Designing a nanobody against 5-hydroxyisourate hydrolase

The target is 5-hydroxyisourate hydrolase from Hyphomicrobiales: MAGLSTHVLDTSNGLPAPGLKIELWSGDGKNLLNEAVTNQDGRTDVPLLSADDASDGFYEIKFFAGDYLTGRGEEDAFYDVISIRFRFDTGRPHHHIPLLLSPFGYSTYRGS

The starting nanobody, numbered sequentially rather than by an antibody scheme, is: EVQLVESGGGLVQAGGSLRLSCVASGITLSNRTLAWYRQPPGNERDWVATILRKQTSYADSVKGRFTVSRDNAKNTLYLQMNSLEPEDTATYYCWDSKNRIWGQGTLVTVSS

In silico complex, binder last:
């Protein structure tokens, strides 16, 4: 059962963003809890945070967008690392925090 | 100075196998996010595979046929390519996302 998931879409071409590095940190920014790379679907093969490891409180996802954009061919990527701090509520069955990424803009939201 | 040098490309018949190597100098490859990309003739560069520590992720078109691995003692990234198809014909590049450095590429040609 997945506790925390994400999905990265590259809105500049309308496709998933594969090969993008993600880190999950504790809310205080002190502890690296997990790391992953997006697959062909722009998702991670395993959850960023399992339900068993999750606790109430804040977490931070770091998306290494600049590395991804540069690997695609952007020479002077505008973004470097995009950080999303959010509240995890263990009373919910799942948390999904996707990233819609383009070279000069992004969106994130709590999905399903 | 950081350099990545690919080797192991060549001409191979469909169904055959090749092993590509990417030797690094100026950095150690352990614990880095490393990837293989390929550029088919006349096309854009496509993501093939990424390795982060022990995690691997693959493009759907190569999943089950290609294996990315790393030998820390030899400071070398590998791509084992099995069951090659003509559509795998491309120049293959290794990529170090942290330094945003490409190798020079190695050509793989798969004939029917």
């Amino acid at each position: 059962m997945a506790g925390l998931s994400t999905h990265v879409l590259d809105t500049s071409n309308g496709l998933p963003a594969p090969g993008l590095k993600i880190e999950l940190w504790s809310g205080d920014g002190k502890n690296l809890l997990n790391e992953a790379v997006t697959n062909q679907d722009g998702r991670t093969d395993v959850p960023l945070l399992s339900a068993d490891d999750a606790s109430d409180g804040f977490y931070e996802i770091k998306f290494f967008a600049g590395d991804y954009l540069t690997g695609r061919g952007e020479e002077d990527a505008f973004y470097d690392v995009i950080s999303i701090r959010f509240r995890f509520d263990t009373g919910r069955p799942h948390h999904h925090i996707p990233l819609l990424l383009s070279p000069f803009g992004y969106s994130t939201y709590r999905g399903s | 100075e950081v350099q990545l040098v690919e080797s192991g490309g060549g001409l191979v018949q469909a169904g055959g196998s090749l092993r590509l190597s990417c030797v690094a100098s100026g950095i150690t490859l352990s614990n880095r996010t490393l990837a293989w990309y390929r550029q088919p003739p006349g096309n854009e560069r496509d993501w093939v595979a990424t390795i982060l520590r022990k995690q691997t992720s693959y493009a759907d078109s190569v999943k089950g046929r290609f294996t990315v691995s790393r030998d820390n003692a030899k400071n070398t990234l590998y791509l084992q390519m099995n069951s090659l198809e003509p559509e795998d014909t491309a120049t293959y590049y290794c990529w170090d996302s942290k330094n945003r450095i490409w190798g020079q590429g190695t050509l793989v040609t798969v004939s029917s």

Every structure and outcome here is a computer's prediction, not a laboratory measurement.

1. The first design changes the binder's serine 97 to glutamine. This CDR3 serine rests against the target's Asp67. What is the expected effect on binding? Prediction: Much weaker binding. No reliable bound arrangement emerges, so there are no contacts to explain why. The starting sequence remains the working design.

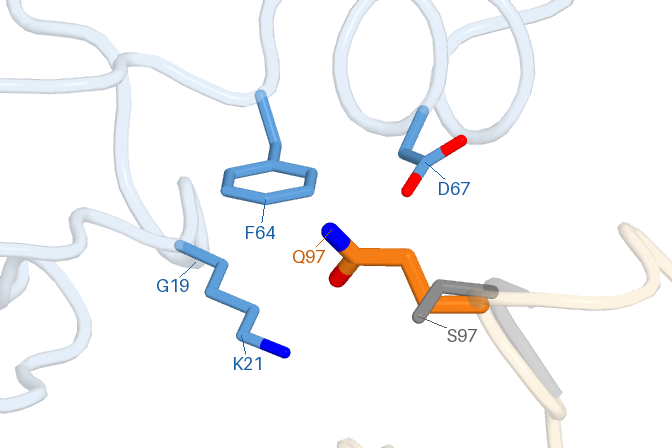
Serine 97 to glutamine near the target's Lys21, Phe64 and Asp67, with the old side chain gray, the new one orange and target residues blue. Each close-up shows one of several predicted models, with close polar atoms joined by dashes; a bond that most other predictions lack is treated as absent in the text.

2. The binder's Ser57, in CDR2, hydrogen-bonds to the backbone of the target's Thr38. Does the nanobody bind better with serine 57 to aspartate? Prediction: No, worse. Its position on the target becomes uncertain, perhaps because the new negative charge sits near the target's Asp45. Serine stays.

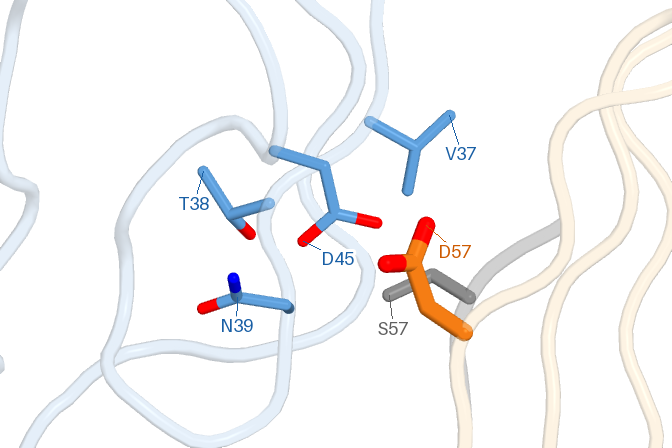
Serine 57 to aspartate near the target's Thr38 and Asp45.

3. Now take serine 57 to valine with lysine 98 to glycine. Ser57 bonds to the target's Thr38, while Lys98, in CDR3, has no lasting contact. Would the pair raise or lower binding? Prediction: Raise it, most likely. Val57 lies against the target's Val37 and Asn39, and Gly98 makes no steady contact. The binder's Thr33 and Arg53 gain hydrogen bonds to the target's Lys21 and Glu35, respectively, though Trp47 and Trp95 lose some packing. Nonpolar contact at 57 may help, but neither replacement can be credited alone. Both enter the working design.

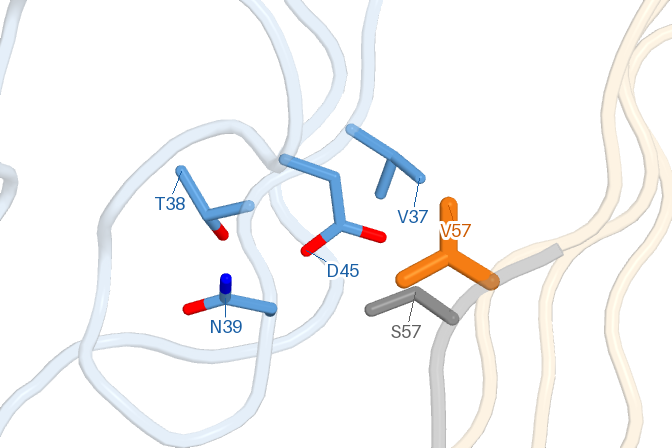
Serine 57 to valine near the target's Val37, Thr38 and Asn39.

4. The binder's Arg53, in CDR2, hydrogen-bonds through its backbone to the target's Glu35. Is arginine 53 to tryptophan worth pursuing? Prediction: Not for binding, which is about unchanged. Trp53 only grazes Glu35, while the binder's Trp95 regains the target's Gly71. The large ring seems to find little to cover, and arginine stays.

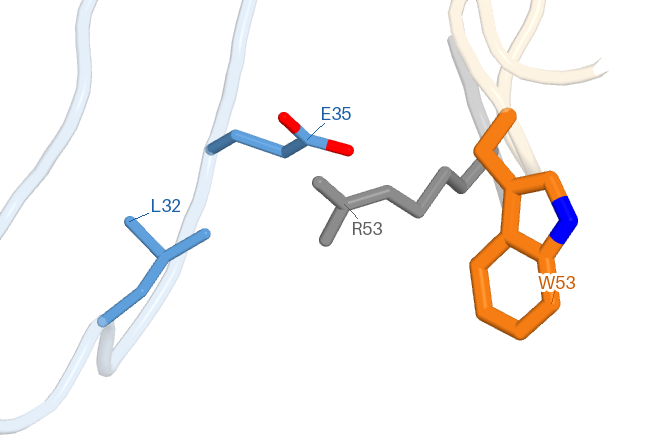
Arginine 53 to tryptophan near the target's Leu32 and Glu35.

5. The binder's Leu52, in CDR2, lies across the target's strand residues Glu35, Ala36 and Val37. What should leucine 52 to lysine do to binding? Prediction: Diminish it greatly. No dependable complex forms in the model. Despite the nearby glutamate, a charge may be costly to bury against alanine and valine. Leucine stays.

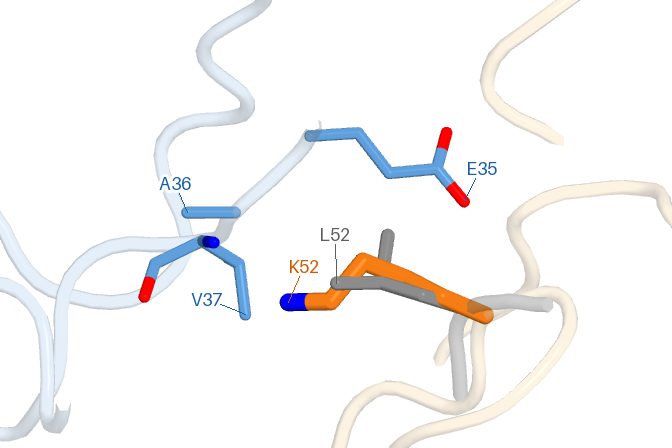
Leucine 52 to lysine, laid onto the earlier design's pose, near the target's Glu35, Ala36 and Val37.

6. This design pairs leucine 52 to isoleucine with arginine 100 to asparagine. Leu52 covers the target's Glu35 to Val37; Arg100, in CDR3, touches its Gly66 and forms salt bridges with Asp67 and Asp80. Does the nanobody bind better? Prediction: No, far worse. It has no clear placement. Asparagine cannot supply the salt bridges, a plausible cause, but isoleucine's different branching could also matter. Neither is kept.

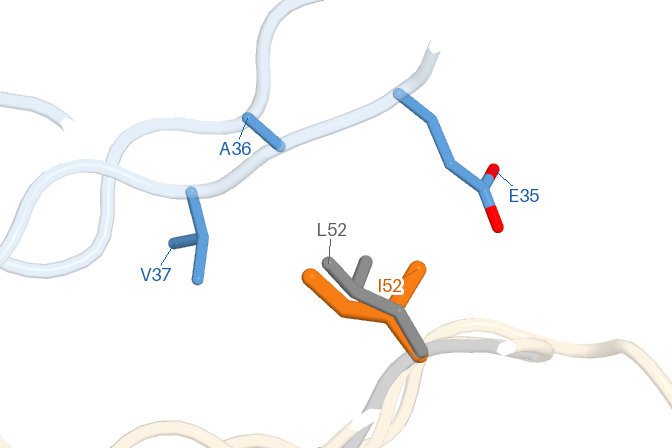
Leucine 52 to isoleucine, laid onto the earlier design's pose, near the target's Glu35, Ala36 and Val37.

7. Consider threonine 33 to tyrosine with arginine 100 to glutamine. Thr33, in CDR1, touches and hydrogen-bonds to the target's Lys21, and Arg100 pairs with its Asp67 and Asp80. Would binding rise or fall? Prediction: Fall sharply, most likely. The modelled complex is unreliable. Losing the positive charge at 100 is again a suspect, though the bulky tyrosine may contribute. Both are dropped.

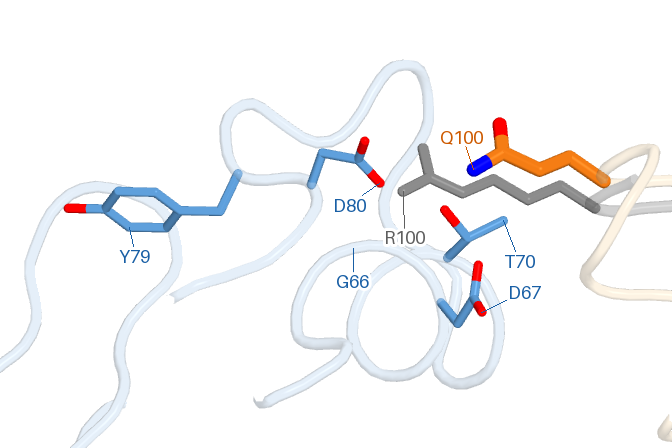
Arginine 100 to glutamine near the target's Gly66, Asp67 and Asp80.

8. The binder's Arg53 bonds through its backbone to the target's Glu35, and Ala59, also in CDR2, just brushes the target's Gln40. Is arginine 53 to lysine with alanine 59 to valine worth pursuing? Prediction: Not for binding; it stays about level. Lys53 keeps the backbone bond, and Val59 settles against Gln40. The binder's Asp60 also bonds to Gln40, and Arg100 packs against the target's Asp67. More contacts evidently need not mean a better design, and neither replacement is kept.

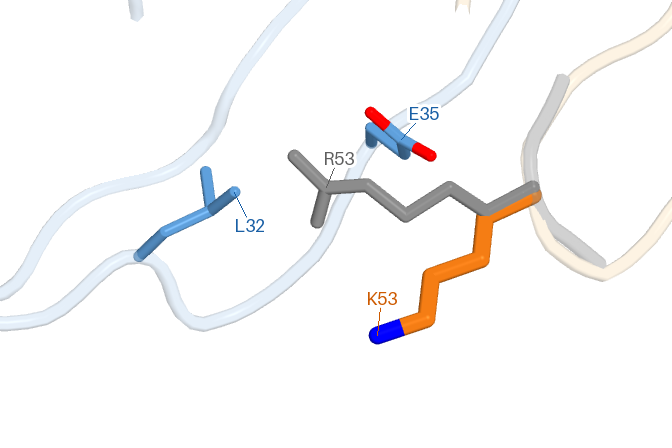
Arginine 53 to lysine near the target's Leu32 and Glu35.

9. What is the expected effect of arginine 53 to valine, at the binder residue whose backbone bonds to the target's Glu35? Prediction: Essentially none. Val53 hardly reaches Glu35, which suggests that this contact contributes little. The working design keeps arginine.

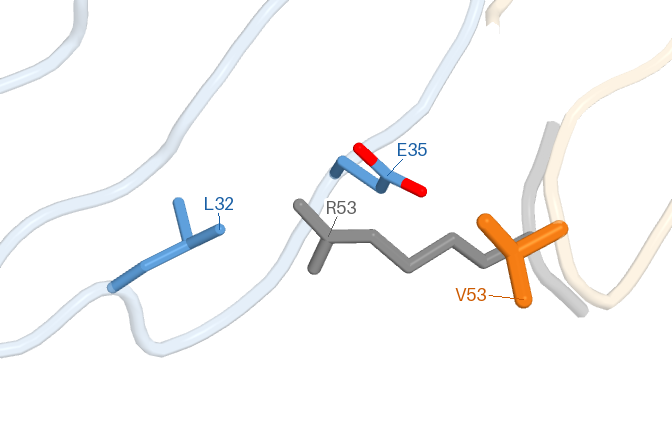
Arginine 53 to valine near the target's Leu32 and Glu35.

10. The binder's Asn31, in CDR1, has no persistent contact with the target. Does asparagine 31 to isoleucine make it bind better? Prediction: Yes, better. Ile31 has no such contact either. The binder's Trp95 regains the target's Gly71, but that also happened without benefit in design 4, so the contacts leave the gain unexplained. Ile31 joins the working design.

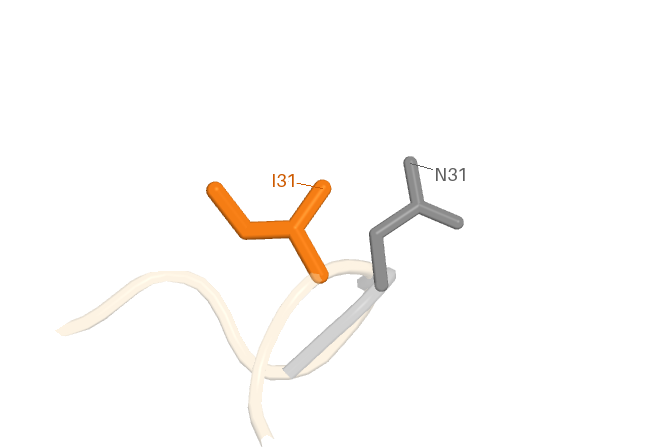
Asparagine 31 to isoleucine, with no target residue close enough to draw.

11. The binder's Val57 sits against the target's Val37 and Asn39. Would valine 57 to isoleucine raise or lower binding? Prediction: Lower it greatly, most likely. Ile57 keeps Asn39 but loses Val37, and the binder's Trp95 leaves the target's Gly71. One extra carbon may be enough to shift the fit. Valine stays.

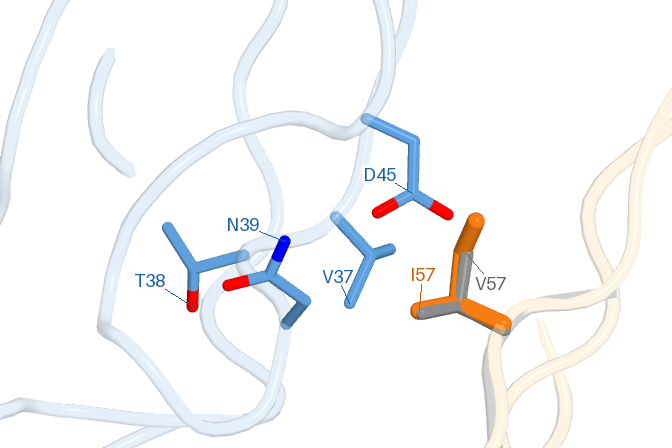
Valine 57 to isoleucine near the target's Val37 and Asn39.

12. The binder's Thr50, in CDR2, touches the target's Val37, as does Val57, which also meets Asn39. Is threonine 50 to isoleucine with valine 57 to threonine worth pursuing? Prediction: No, it binds far worse. No convincing placement is found. Crowding at 50 or added polarity at 57 could be responsible, and neither replacement is kept.

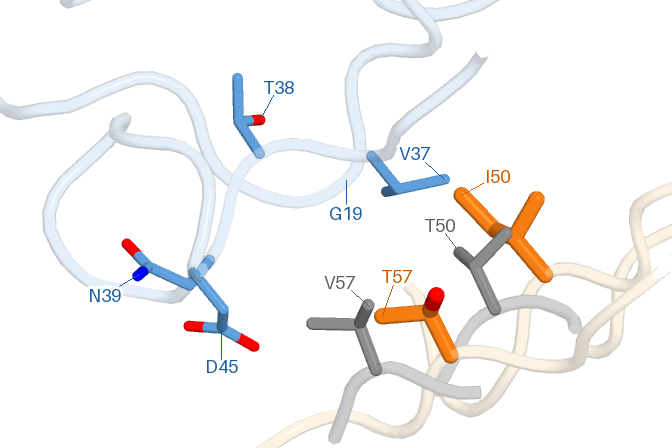
Valine 57 to threonine and threonine 50 to isoleucine near the target's Val37, Thr38 and Asn39.

13. The working design now carries Ile31, Val57 and Gly98, and its Ser97 touches the target's Asp67. What is the expected effect of serine 97 to glutamine here? Prediction: Enhanced binding. Gln97 hydrogen-bonds to Asp67 and lies against both it and the target's Lys21, so its longer reach probably helps. The same replacement fared very badly in design 1; perhaps the neighboring Gly98 now lets the loop accommodate it. Gln97 is carried forward.

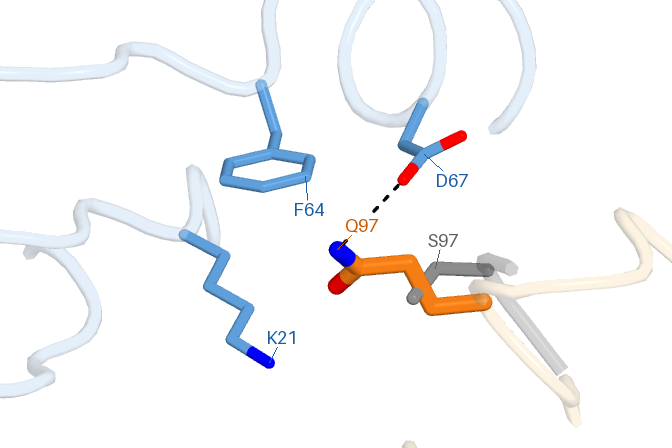
Serine 97 to glutamine near the target's Lys21, Phe64 and Asp67.

14. The binder's Asn99, in CDR3, makes no steady contact with the target. Does the nanobody bind better with asparagine 99 to serine? Prediction: No, much worse. Ser99 makes none either, yet the nanobody docks differently. Asparagine may help shape the loop between Gln97 and Arg100, and it stays.

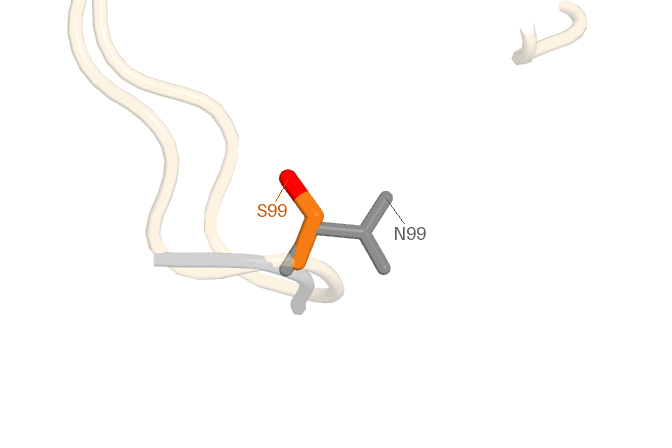
Asparagine 99 to serine, with the old binder laid onto the new pose and no target residue close enough to draw.

15. The binder's Arg53 now has a salt bridge as well as a backbone hydrogen bond to the target's Glu35. Would arginine 53 to asparagine raise or lower binding? Prediction: Neither; it likely stays about the same. Asn53 hydrogen-bonds to Glu35, while the binder's Thr33 lets go of the target's Lys21. The salt bridge appears dispensable, but arginine is retained.

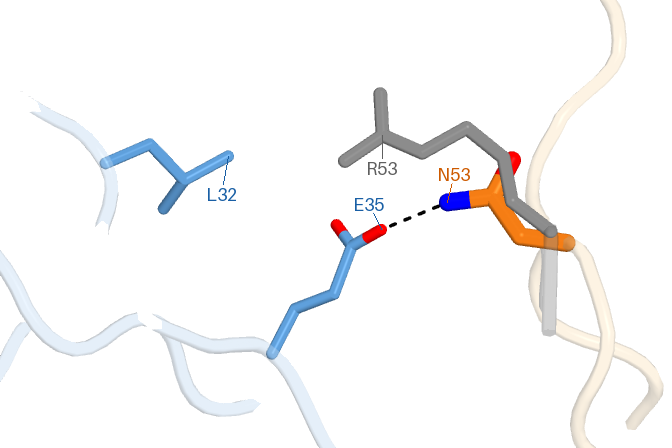
Arginine 53 to asparagine near the target's Leu32 and Glu35.

16. Take arginine 53 to asparagine together with valine 57 to aspartate. Arg53 pairs with the target's Glu35, and Val57 meets its Val37 and Asn39. Is this variant worth pursuing? Prediction: No, it binds far worse, with no trustworthy docking. Since Asn53 alone was neutral, Asp57 is the likely cause, putting charge against Val37 and near the target's Asp45. Both are discarded.

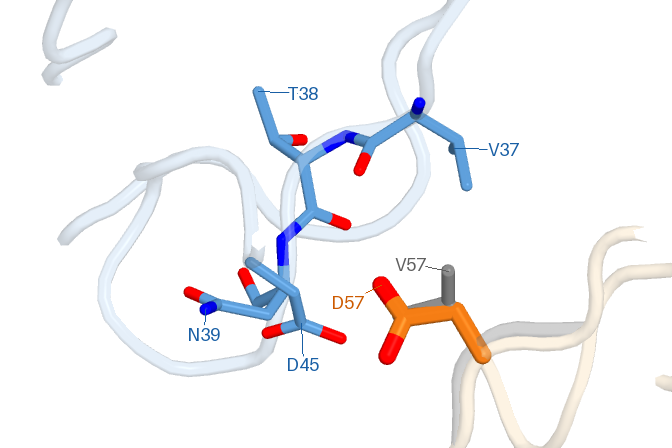
Valine 57 to aspartate, laid onto the earlier design's pose, near the target's Val37, Asn39 and Asp45.

17. The binder's Gly98 has no lasting contact with the target. What should glycine 98 to serine do to binding? Prediction: Diminish it greatly. Ser98 gains no contact, while the binder's Trp95 loses the target's Gly71 and Arg100 stops packing against its Asp67 and Thr70. Glycine may permit a backbone bend that positions these neighbors, and it stays.

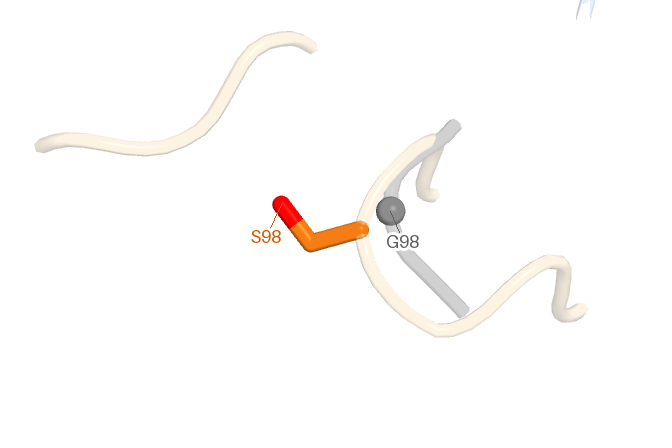
Glycine 98 to serine, with no target residue close enough to draw.

18. The binder's Leu52 covers the target's Lys21, Glu35, Ala36 and Val37, and Arg53 pairs with Glu35. Does leucine 52 to glycine with arginine 53 to glutamine make it bind better? Prediction: No, about the same. Gly52 only skims Val37, as Gln53 does Glu35. The binder's Thr33 loses Lys21, and Trp47 shifts from the target's Asn39 to Gln40. The contacts do not explain this tolerance, but removing bulk at 52 seems less disruptive than adding charge. Neither is adopted.

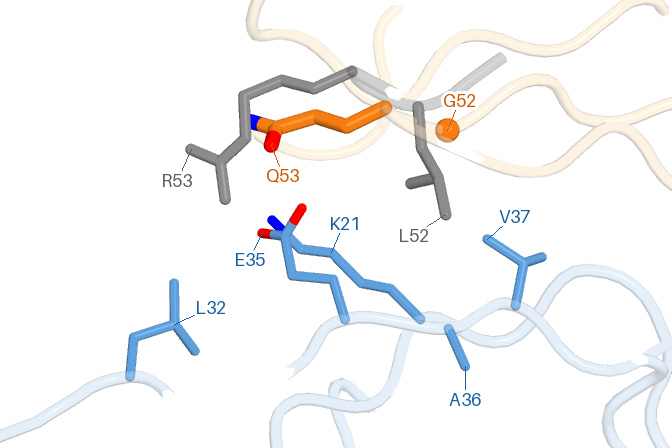
Leucine 52 to glycine and arginine 53 to glutamine near the target's Lys21, Glu35, Ala36 and Val37.

19. The binder's Val57 rests on the target's Val37 and Asn39. Would valine 57 to glycine raise or lower binding? Prediction: Lower it, most likely. Gly57 scarcely meets Val37, the binder's Leu52 loses that residue, and Asp60 loses its hydrogen bond to the target's Gln40. A new salt bridge from the binder's Lys63 to the target's Asp45 apparently cannot make up for the missing packing. Valine stays.

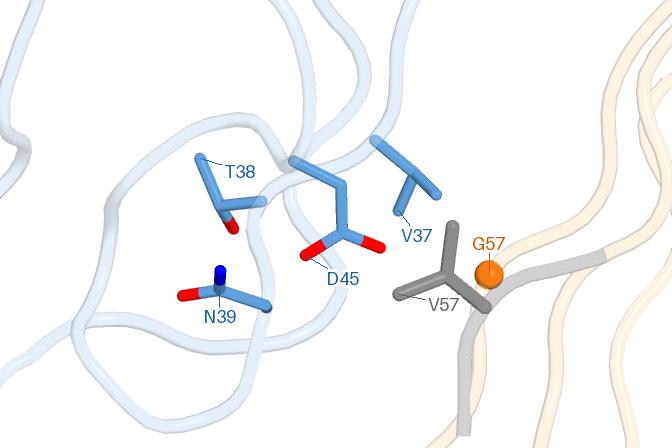
Valine 57 to glycine near the target's Val37, Asn39 and Asp45.

The best design overall carries Ile31, Val57, Gln97 and Gly98, and is predicted to bind far better than the start, with a confidently modelled interface: EVQLVESGGGLVQAGGSLRLSCVASGITLSIRTLAWYRQPPGNERDWVATILRKQTVYADSVKGRFTVSRDNAKNTLYLQMNSLEPEDTATYYCWDQGNRIWGQGTLVTVSS

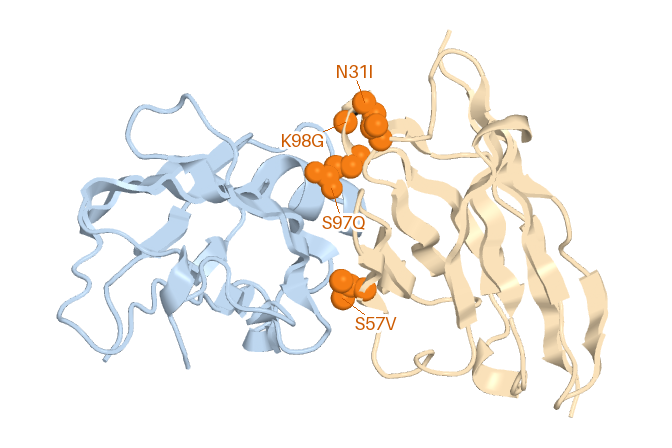
The whole final complex, with the target pale blue, the binder pale orange and side chains that differ from the start as orange spheres.

The predictions favor a binder that holds two areas of this target. Along the strand from Glu35 to Asn39, they favor a snug, nonpolar valine at binder position 57, supported by Thr50, Leu52 and the framework's Trp47. Isoleucine, glycine and aspartate at 57 are best avoided, as is lysine at 52. Position 53 tolerates varied side chains, with none improving on arginine.

Around the target's helix from Gly66 to Gly71, the binder's Trp95, Trp102 and Tyr37 supply aromatic packing. The predictions favor a hydrogen-bonding Gln97 at the target's Asp67, though it helps only with the other retained replacements in place. They also favor a positive Arg100 facing the target's Asp67 and Asp80, although it was only ever replaced alongside another residue. Away from direct contact, they favor the binder's Ile31, Gly98 and Asn99, and warn against serine at either 98 or 99, probably because loop shape determines how the contacting side chains meet the target.